Side-chain requirements of a minibinder for a bacterial YdhG-like domain

The site on this bacterial YdhG-like domain-containing protein poses a mixed chemical problem. Tyrosines and methionines offer surface for nonpolar packing, but they lie among lysines, arginines and histidines, many of them on loops. A binder has to cover the nonpolar patches while accommodating the charged and polar groups beside them.

Target sequence: MSAPPRAVAAYYKALPSPQRETMLAMRERILSVIPDAVECIKYQMPTFVVEGVPLCGIMAHKRHVGYYPYSGRVLAQFPELIEKYGGTKAALHVPVDKPLPKATIAKLIRARRALG

Starting design, an 83-residue minibinder: MEEEEEEEFTEEQMEQIIQEAKQDIQNFFRQARQQGRPLSKEEIEEIEDLYEIVKELLSENSEDFDYYYNRFKSYLRRLIRRQ

The predicted pose of the binder on its target:
């Protein structure tokens, strides 16, 4: 894994535990699925961009970590994930201390890319 | 420390979220205008998705949700009217 840009690294560094560890684990899993992603801060969160298209973002909140697929049409395809984790059309609500499994992240990213 | 763990956006962060959303939405309108066409259904859905992202971020991280959200809605209405 390459080092993140300075602004992105600062975001993770400022997080409290356990959010920091969970967010870093999700970052690693996201990058393992899209190793060519460019990382940036957008909407105040780490965002993963491929060929100019944001494929997802993650943000630490007080009581959860949000996974943002950058499309309301992604989470609509996975009602079982919303039932399991909770969330809205905009974000899946991940437990603050349990990162999303890589297989789940891969499914979400695949769905996002299919929408174009 | 609890004040460091309280997940509130500063006024500057809230304004940056709103400004980035405005820029993204304006880019959709600019692109459509340059091509001499209205927004596509896909572009409208993307704007609605962005609206939901902004709504969630503001609601989870701001004591002044109504103030910032209403400003964002007002901007969107004015932008659509100018198109």

All structures and binding effects described here are predictions from modelled interfaces, and none is a measurement.

Two binder helices form the starting interface. Helix 1 runs past target Lys42, Tyr43 and Gln44. Helix 2 extends from target Arg73, across Tyr70 and Tyr68, to His61 and His64. Each step alters the best design so far, called the baseline, and is compared with it.

Step 1. E7Q and A21L are made together in helix 1. Binder Glu7 packs against target His61 and Lys62, while binder Ala21 only grazes target Tyr43. Given these substitutions, predicted binding drops sharply, and the baseline stays. The variant has no reliable docked arrangement, so its contacts cannot be read. Removing a negative charge near a lysine could be costly, as could crowding the tyrosine with a leucine, but the pair does not separate these effects.

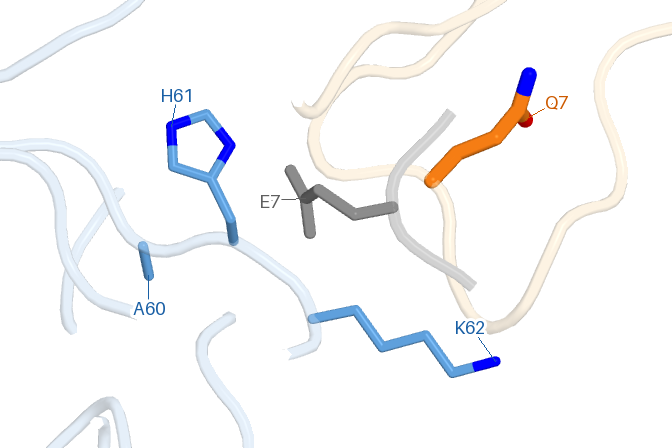
E7Q overlaid on the earlier design's pose near target Ala60, His61 and Lys62, with the old side chain gray, the new one orange and target residues blue. Here and below, any dashes link polar atoms that lie close in one sampled model; the text counts only contacts that most of the models share.

Step 2. D49L and E60L replace two acids in helix 2. Binder Asp49 rests on target Ser71 and hydrogen-bonds to the Gly72 backbone; binder Glu60 rests on target His61 and hydrogen-bonds to His64. The predicted result is essentially no change in binding, and neither substitution is kept. Leu49 packs against target Tyr70 and Ser71, and Leu60 stays on target His61. Both hydrogen bonds disappear, although binder Glu56 gains one to target Tyr68. The added contacts may roughly offset the lost ones.

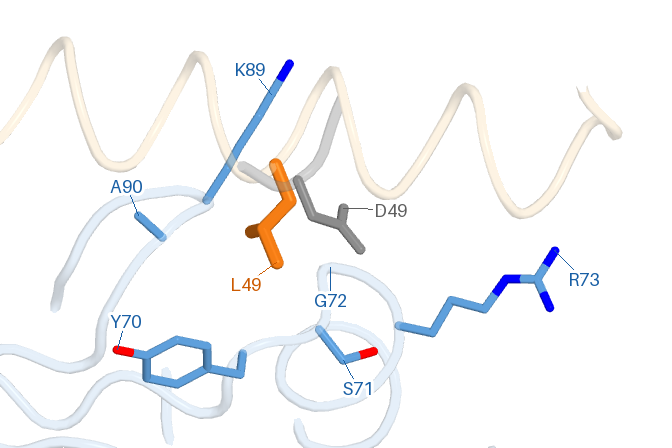
D49L beside target Tyr70, Ser71, Gly72 and Arg73.

Step 3. E20G in helix 1 is combined with L50Y in helix 2. Binder Glu20 lies against target Lys42 and Tyr43 and hydrogen-bonds to the Tyr43 backbone, and binder Leu50 packs on the same tyrosine. Following these substitutions, the modelled complex is far less stable, and the baseline stands. No dependable binding mode emerges. Glycine removes the side chain and tends to weaken a helix, while tyrosine may be too bulky for the leucine's place; either could be responsible.

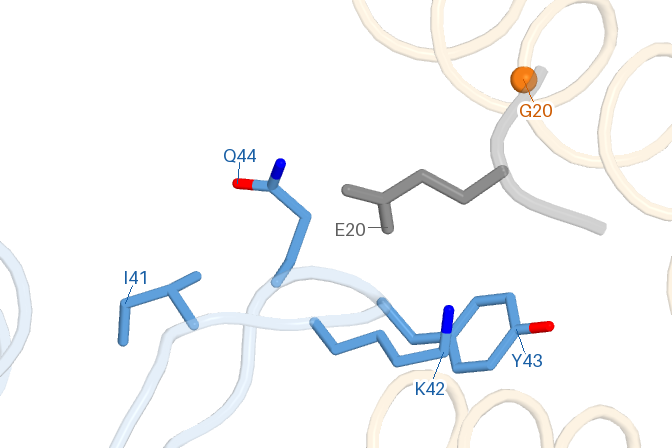
E20G overlaid on the earlier design's pose near target Ile41, Lys42, Tyr43 and Gln44.

Step 4. E45D shortens a helix 2 side chain by one methylene. Binder Glu45 forms a salt bridge with target Arg73. Incorporating E45D is expected to reduce affinity greatly, so glutamate remains. The variant cannot be placed on the target with confidence. Since the charge is unchanged, the likely explanation is that aspartate reaches the arginine poorly, although its lower helix propensity may also contribute.

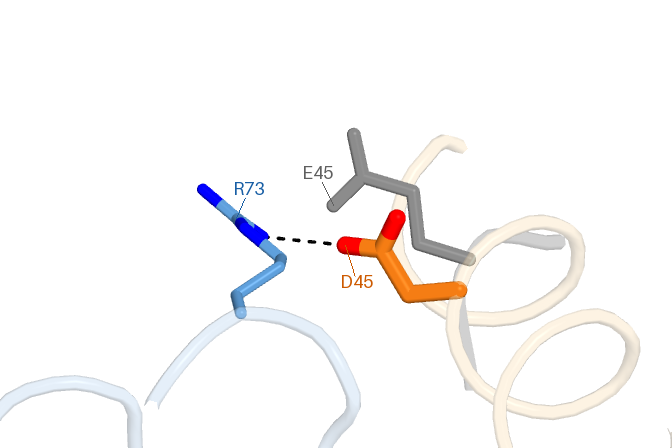
E45D with target Arg73.

Step 5. N61V puts a nonpolar side chain in helix 2, where binder Asn61 has no consistent contact with the target. The binder carrying N61V roughly matches the baseline in predicted binding and is not adopted. Val61 makes no lasting contact either, which probably explains why the change of polarity matters little.

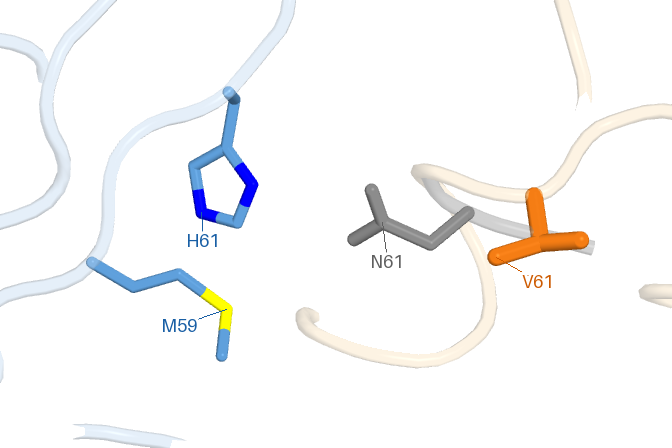
N61V near target Met59 and His61.

Step 6. I53P introduces proline into helix 2, where binder Ile53 packs against target Tyr70. With I53P, computed binding stays about level, and the baseline is unchanged. Pro53 contacts target Ala90 instead. Binder Asp49 loses its contacts with target Ser71 and Gly72, while binder Ala21 and Leu57 gain packing on target Tyr43. This redistribution may compensate, but proline usually distorts a helix, so the tolerance should not be generalized.

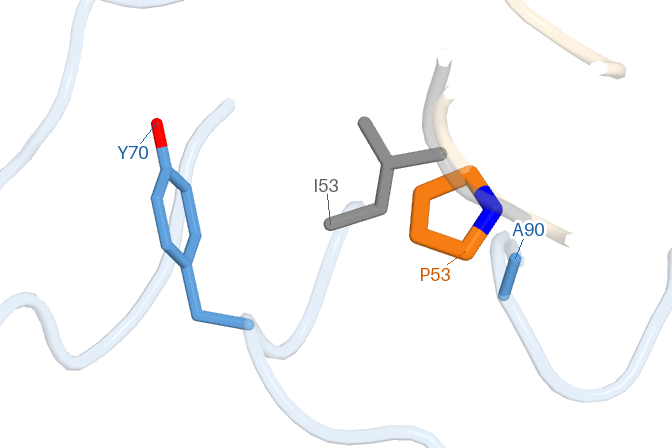
I53P with target Tyr70 and Ala90.

Step 7. T10E adds a negative charge to helix 1 at binder Thr10, which makes no persistent target contact. The prediction for T10E is better binding, and this variant becomes the baseline. Glu10 also stays clear of the target, and binder Glu7 and Phe9 lose their packing on target His61 and Met59, respectively. The contacts do not explain the gain; an effect on the helix or long-range attraction to the basic site is possible.

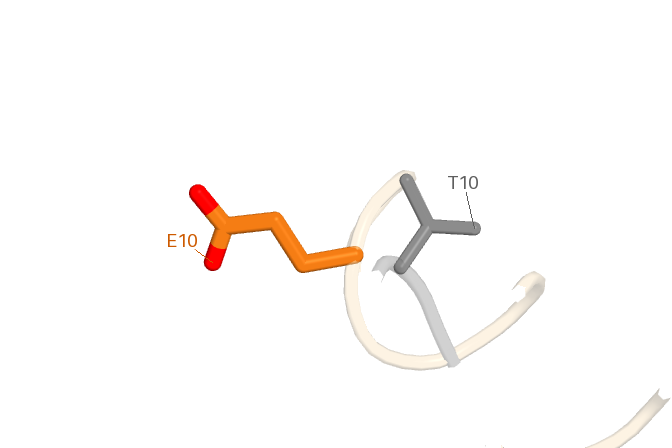
T10E, with no target residue close enough to be drawn.

Step 8. E20L and E60T remove an acid from each helix. In this baseline, binder Glu20 forms a salt bridge with target Lys42 in addition to its packing and its hydrogen bond to the Tyr43 backbone. Binder Glu60 contacts target His61 and His64. After these substitutions, the complex is predicted to be much less stable, and both are discarded. The model finds no convincing pose. Because Glu60 was replaced in step 2 without a net penalty, suspicion falls on the loss of Glu20, though threonine, a weak helix former, is not cleared.

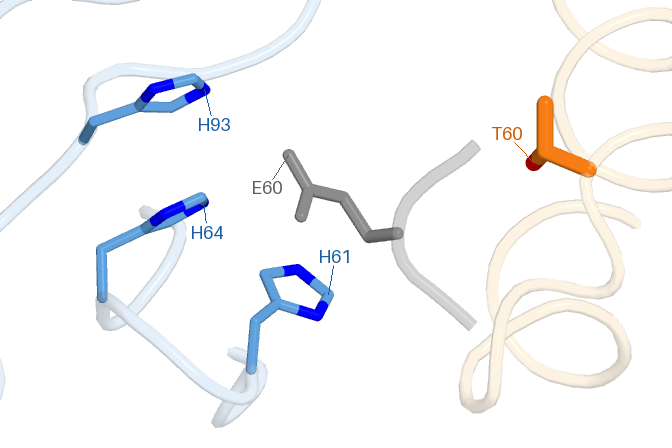
E60T overlaid on the earlier design's pose near target His61, His64 and His93.

Step 9. D24M in helix 1 is paired with E56K in helix 2. Binder Asp24 forms a salt bridge with target Lys42 and a hydrogen bond with Tyr43. Binder Glu56 hydrogen-bonds to target Thr88 and His93 and packs among Tyr68, Thr88, Ala90 and Ala91. Incorporating the pair is predicted to lower affinity severely, and the baseline is retained. The binder adopts a different pose, in which neither Met24 nor Lys56 holds a target contact. The two acids plausibly help fix the original orientation, but their separate contributions are unresolved.

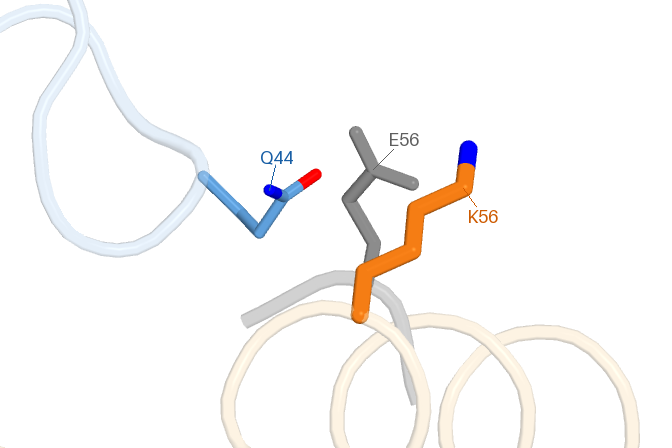
E56K with target Gln44, the old binder overlaid on the new pose.

Step 10. N61V is tested again, now in the presence of binder Glu10. Binder Asn61 still has no regular partner on the target. This variant performs about as well as the baseline in modelled binding and is not carried forward. Val61 brushes target Met59, and binder Glu60 gains packing on target His64, but these additions appear too marginal to matter.

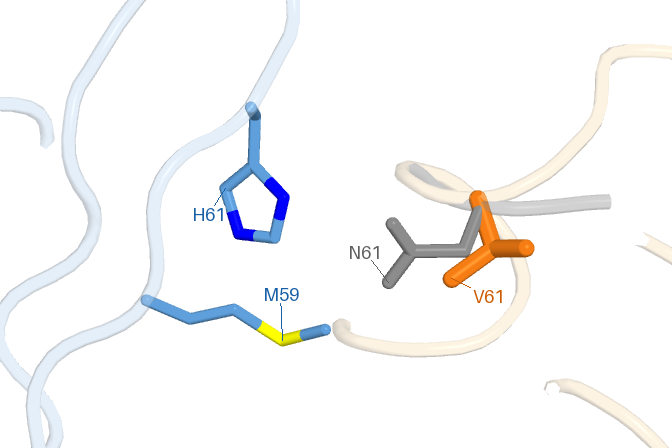
N61V with target Met59 and His61.

Step 11. D49A trims the helix 2 residue that packs on target Ser71 and hydrogen-bonds to the Gly72 backbone. Given D49A, predicted binding falls, and aspartate stays. Ala49 keeps the Ser71 contact but cannot form the hydrogen bond, and new packing of binder Leu57 on target Met45 does not make up the difference. The same bond was lost without net penalty in steps 2 and 6, so it is probably useful but replaceable. Alanine may simply offer less in exchange than leucine, which reached target Tyr70.

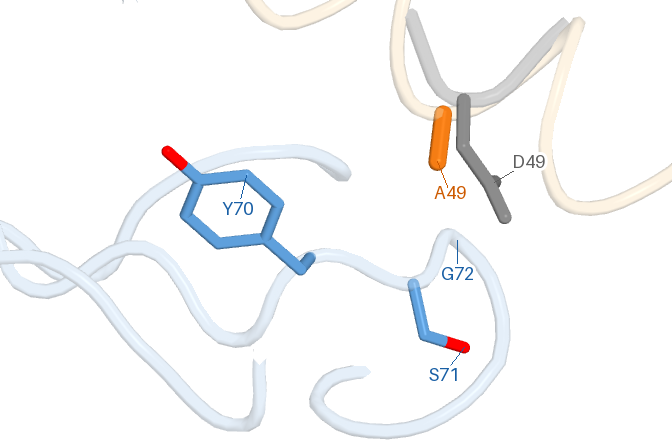
D49A beside target Tyr70, Ser71 and Gly72.

Step 12. L50K and N61Q both alter helix 2. Binder Leu50 packs against target Tyr43, whereas binder Asn61 has no stable target contact. The pair is predicted to bind less well and is dropped. Lys50 makes only glancing contact with Tyr43, which binder Ile53 now packs against, and Gln61 just reaches target Met59 and His61. Position 61 has tolerated valine, so replacing a nonpolar contact with a charged side chain at position 50 is the likelier cause, though it is not isolated.

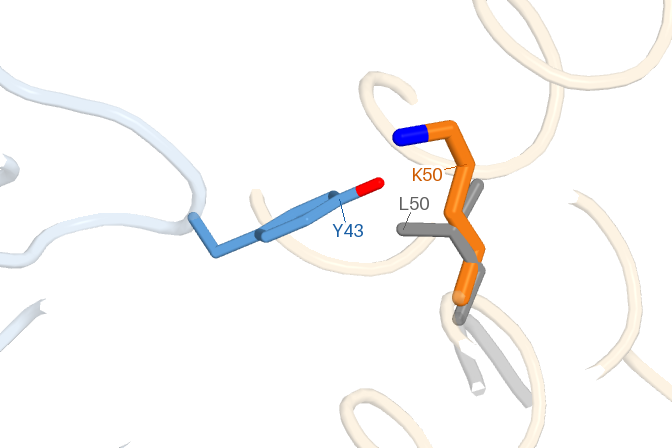
L50K with target Tyr43.

Step 13. E46R reverses a charge in helix 2, where binder Glu46 has no sustained contact with the target. Following E46R, the computed complex is more stable, and the variant becomes the baseline, carrying T10E with it. Arg46 sits near target Arg73 and Arg112, an arrangement of like charges that would ordinarily be unfavorable. Binder Asp49 gains packing on target Tyr70, which may help, but the contacts give no clear account of the improvement.

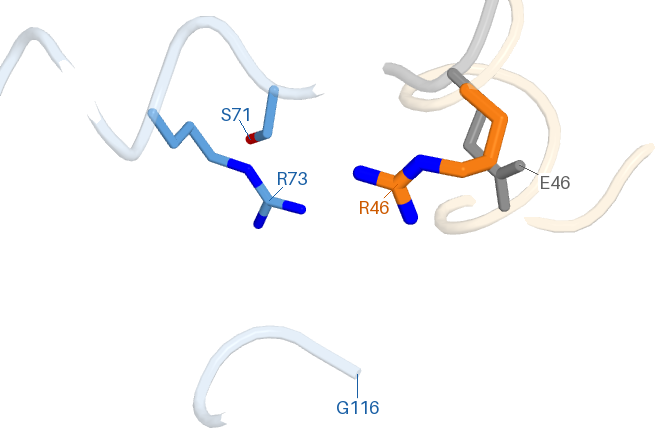
E46R near target Ser71, Arg73 and Gly116.

Step 14. A21L is made alone in helix 1, where binder Ala21 lies at the edge of contact with target Tyr43. Incorporating A21L is expected to weaken affinity, and alanine is kept. Leu21 engages the tyrosine no better. The salt bridge from binder Glu20 to target Lys42 and the hydrogen bond from binder Asp49 to target Gly72 are lost, although binder Glu48 gains a salt bridge with target Arg73 and binder Gln13 a hydrogen bond with target Gln44. The extra bulk probably shifts the binder unfavorably, and it may have contributed in step 1.

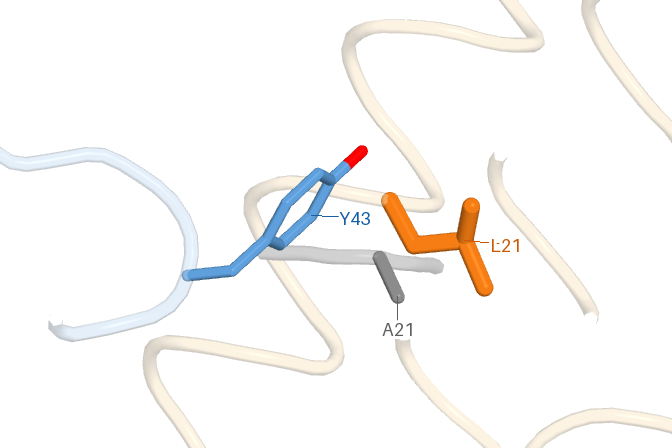
A21L with target Tyr43.

Step 15. E52W and S59R place larger side chains on helix 2. Binder Glu52 lightly touches target Lys89 and Ala90, and binder Ser59 makes no consistent target contact. The binder carrying both is predicted to outperform the baseline and replaces it. Trp52 packs on target Lys89, while Arg59 has no steady partner on the target. Binder Asn61 gains packing on target Met59, and binder Glu60 loses its hydrogen bond to target His64. An indole ring is well suited to lying along a lysine side chain, making Trp52 a plausible source of the gain, but neither substitution is tested alone.

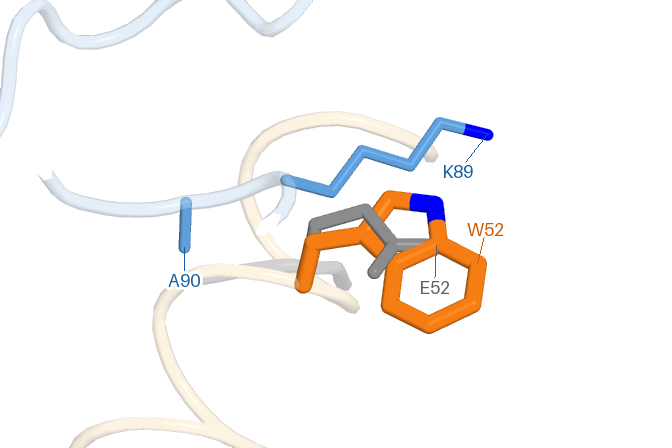
E52W with target Lys89 and Ala90.

Step 16. E4Y introduces an aromatic ring near the start of helix 1, where binder Glu4 has no lasting target contact. With E4Y, modelled binding holds about level, and the baseline stays. Tyr4 likewise makes none, so the position is probably too remote for the ring to matter.

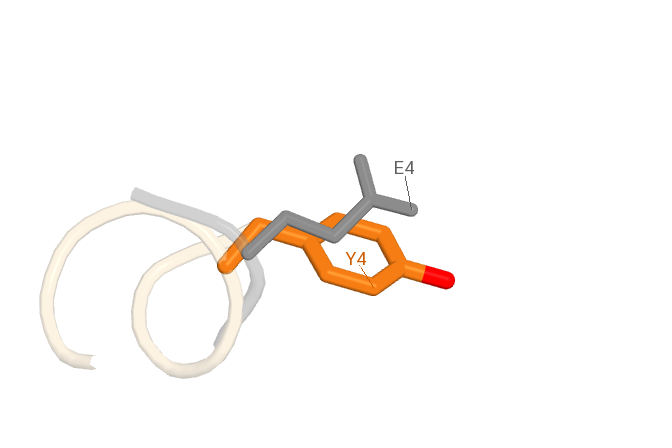
E4Y, with no target residue close enough to be drawn.

Step 17. Q13V changes a helix 1 residue that, in this baseline, packs against target Gln44. The likely effect on predicted binding is little or none, and glutamine is retained. Val13 packs against the same target residue, suggesting that this contact needs some side-chain surface but not specifically an amide.

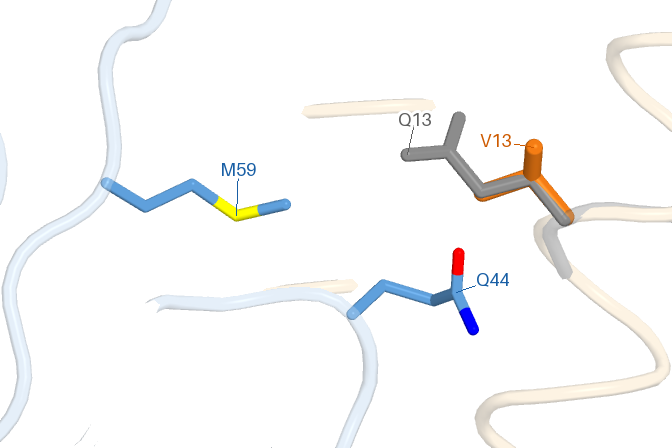
Q13V near target Gln44 and Met59.

Step 18. E20W in helix 1 is combined with E56K in helix 2. Binder Glu20 forms a salt bridge with target Lys42 and a hydrogen bond to the Tyr43 backbone, packing against both. Binder Glu56 hydrogen-bonds to target Thr88 and His93 and packs on Tyr68, Thr88, Ala90 and Ala91. Following these substitutions, the predicted complex is far less stable, and the baseline stands. Trp20 spreads across target Ile41 through Gln44 and has a backbone hydrogen bond with Tyr43, but the salt bridge is gone. Lys56 keeps contact with target Ala90, Ala91 and His93 while losing Tyr68 and Thr88. Broader packing apparently cannot replace the two carboxylates on a basic surface, although the penalty cannot be divided between them.

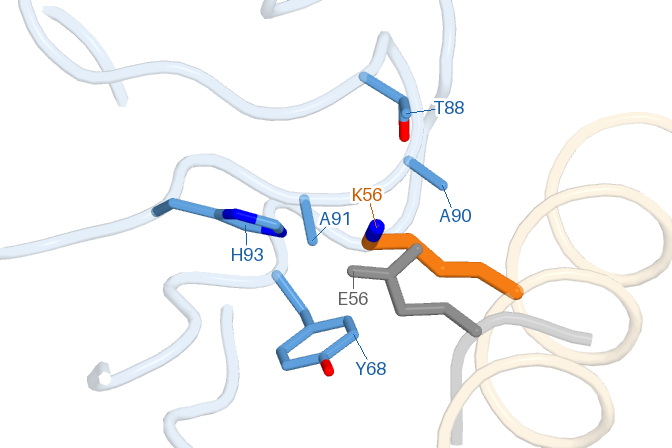
E56K among target Tyr68, Thr88, Ala90, Ala91 and His93.

The best design overall is the baseline established in step 15. It carries T10E, E46R, E52W and S59R, has a confidently modelled interface, and is predicted to bind far better than the starting design.

Final design: MEEEEEEEFEEEQMEQIIQEAKQDIQNFFRQARQQGRPLSKEEIERIEDLYWIVKELLRENSEDFDYYYNRFKSYLRRLIRRQ

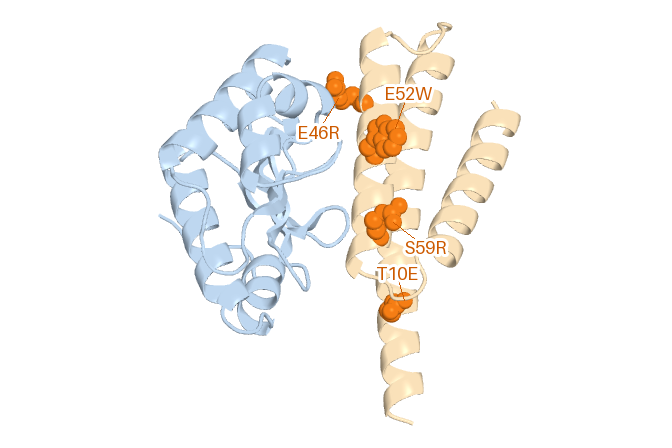
The whole final complex, with the target pale blue, the binder pale orange and the side chains that differ from the start as orange spheres.

For this target, the predictions favor well-placed acids around a nonpolar center. Binder position 45 needs glutamate, in preference to the shorter aspartate, opposite target Arg73. Binder Glu20 and Asp24 engage target Lys42 and Tyr43, and binder Glu56 bonds to target Thr88 and His93. Every variant replacing one of these three is predicted to bind far worse, though each also carries a second substitution. Binder position 49 favors a side chain that either hydrogen-bonds to target Gly72 or possibly, like leucine, packs on target Tyr70.

In the center, binder Ile17, Leu50, Ile53 and Leu57 supply aliphatic packing against target Tyr43, Tyr68 and Tyr70, and position 21 is best kept small. At the margins, the predictions favor binder Glu10 and Arg46, for reasons the contacts leave open, and Trp52 against target Lys89 in combination with binder Arg59. Binder positions 4, 13, 60 and 61 tolerate some variation. The predictions argue against shortening Glu45, removing or reversing the charges at 20, 24 and 56, reducing Asp49 to alanine, enlarging Ala21 to leucine and, less certainly, placing lysine or tyrosine at position 50.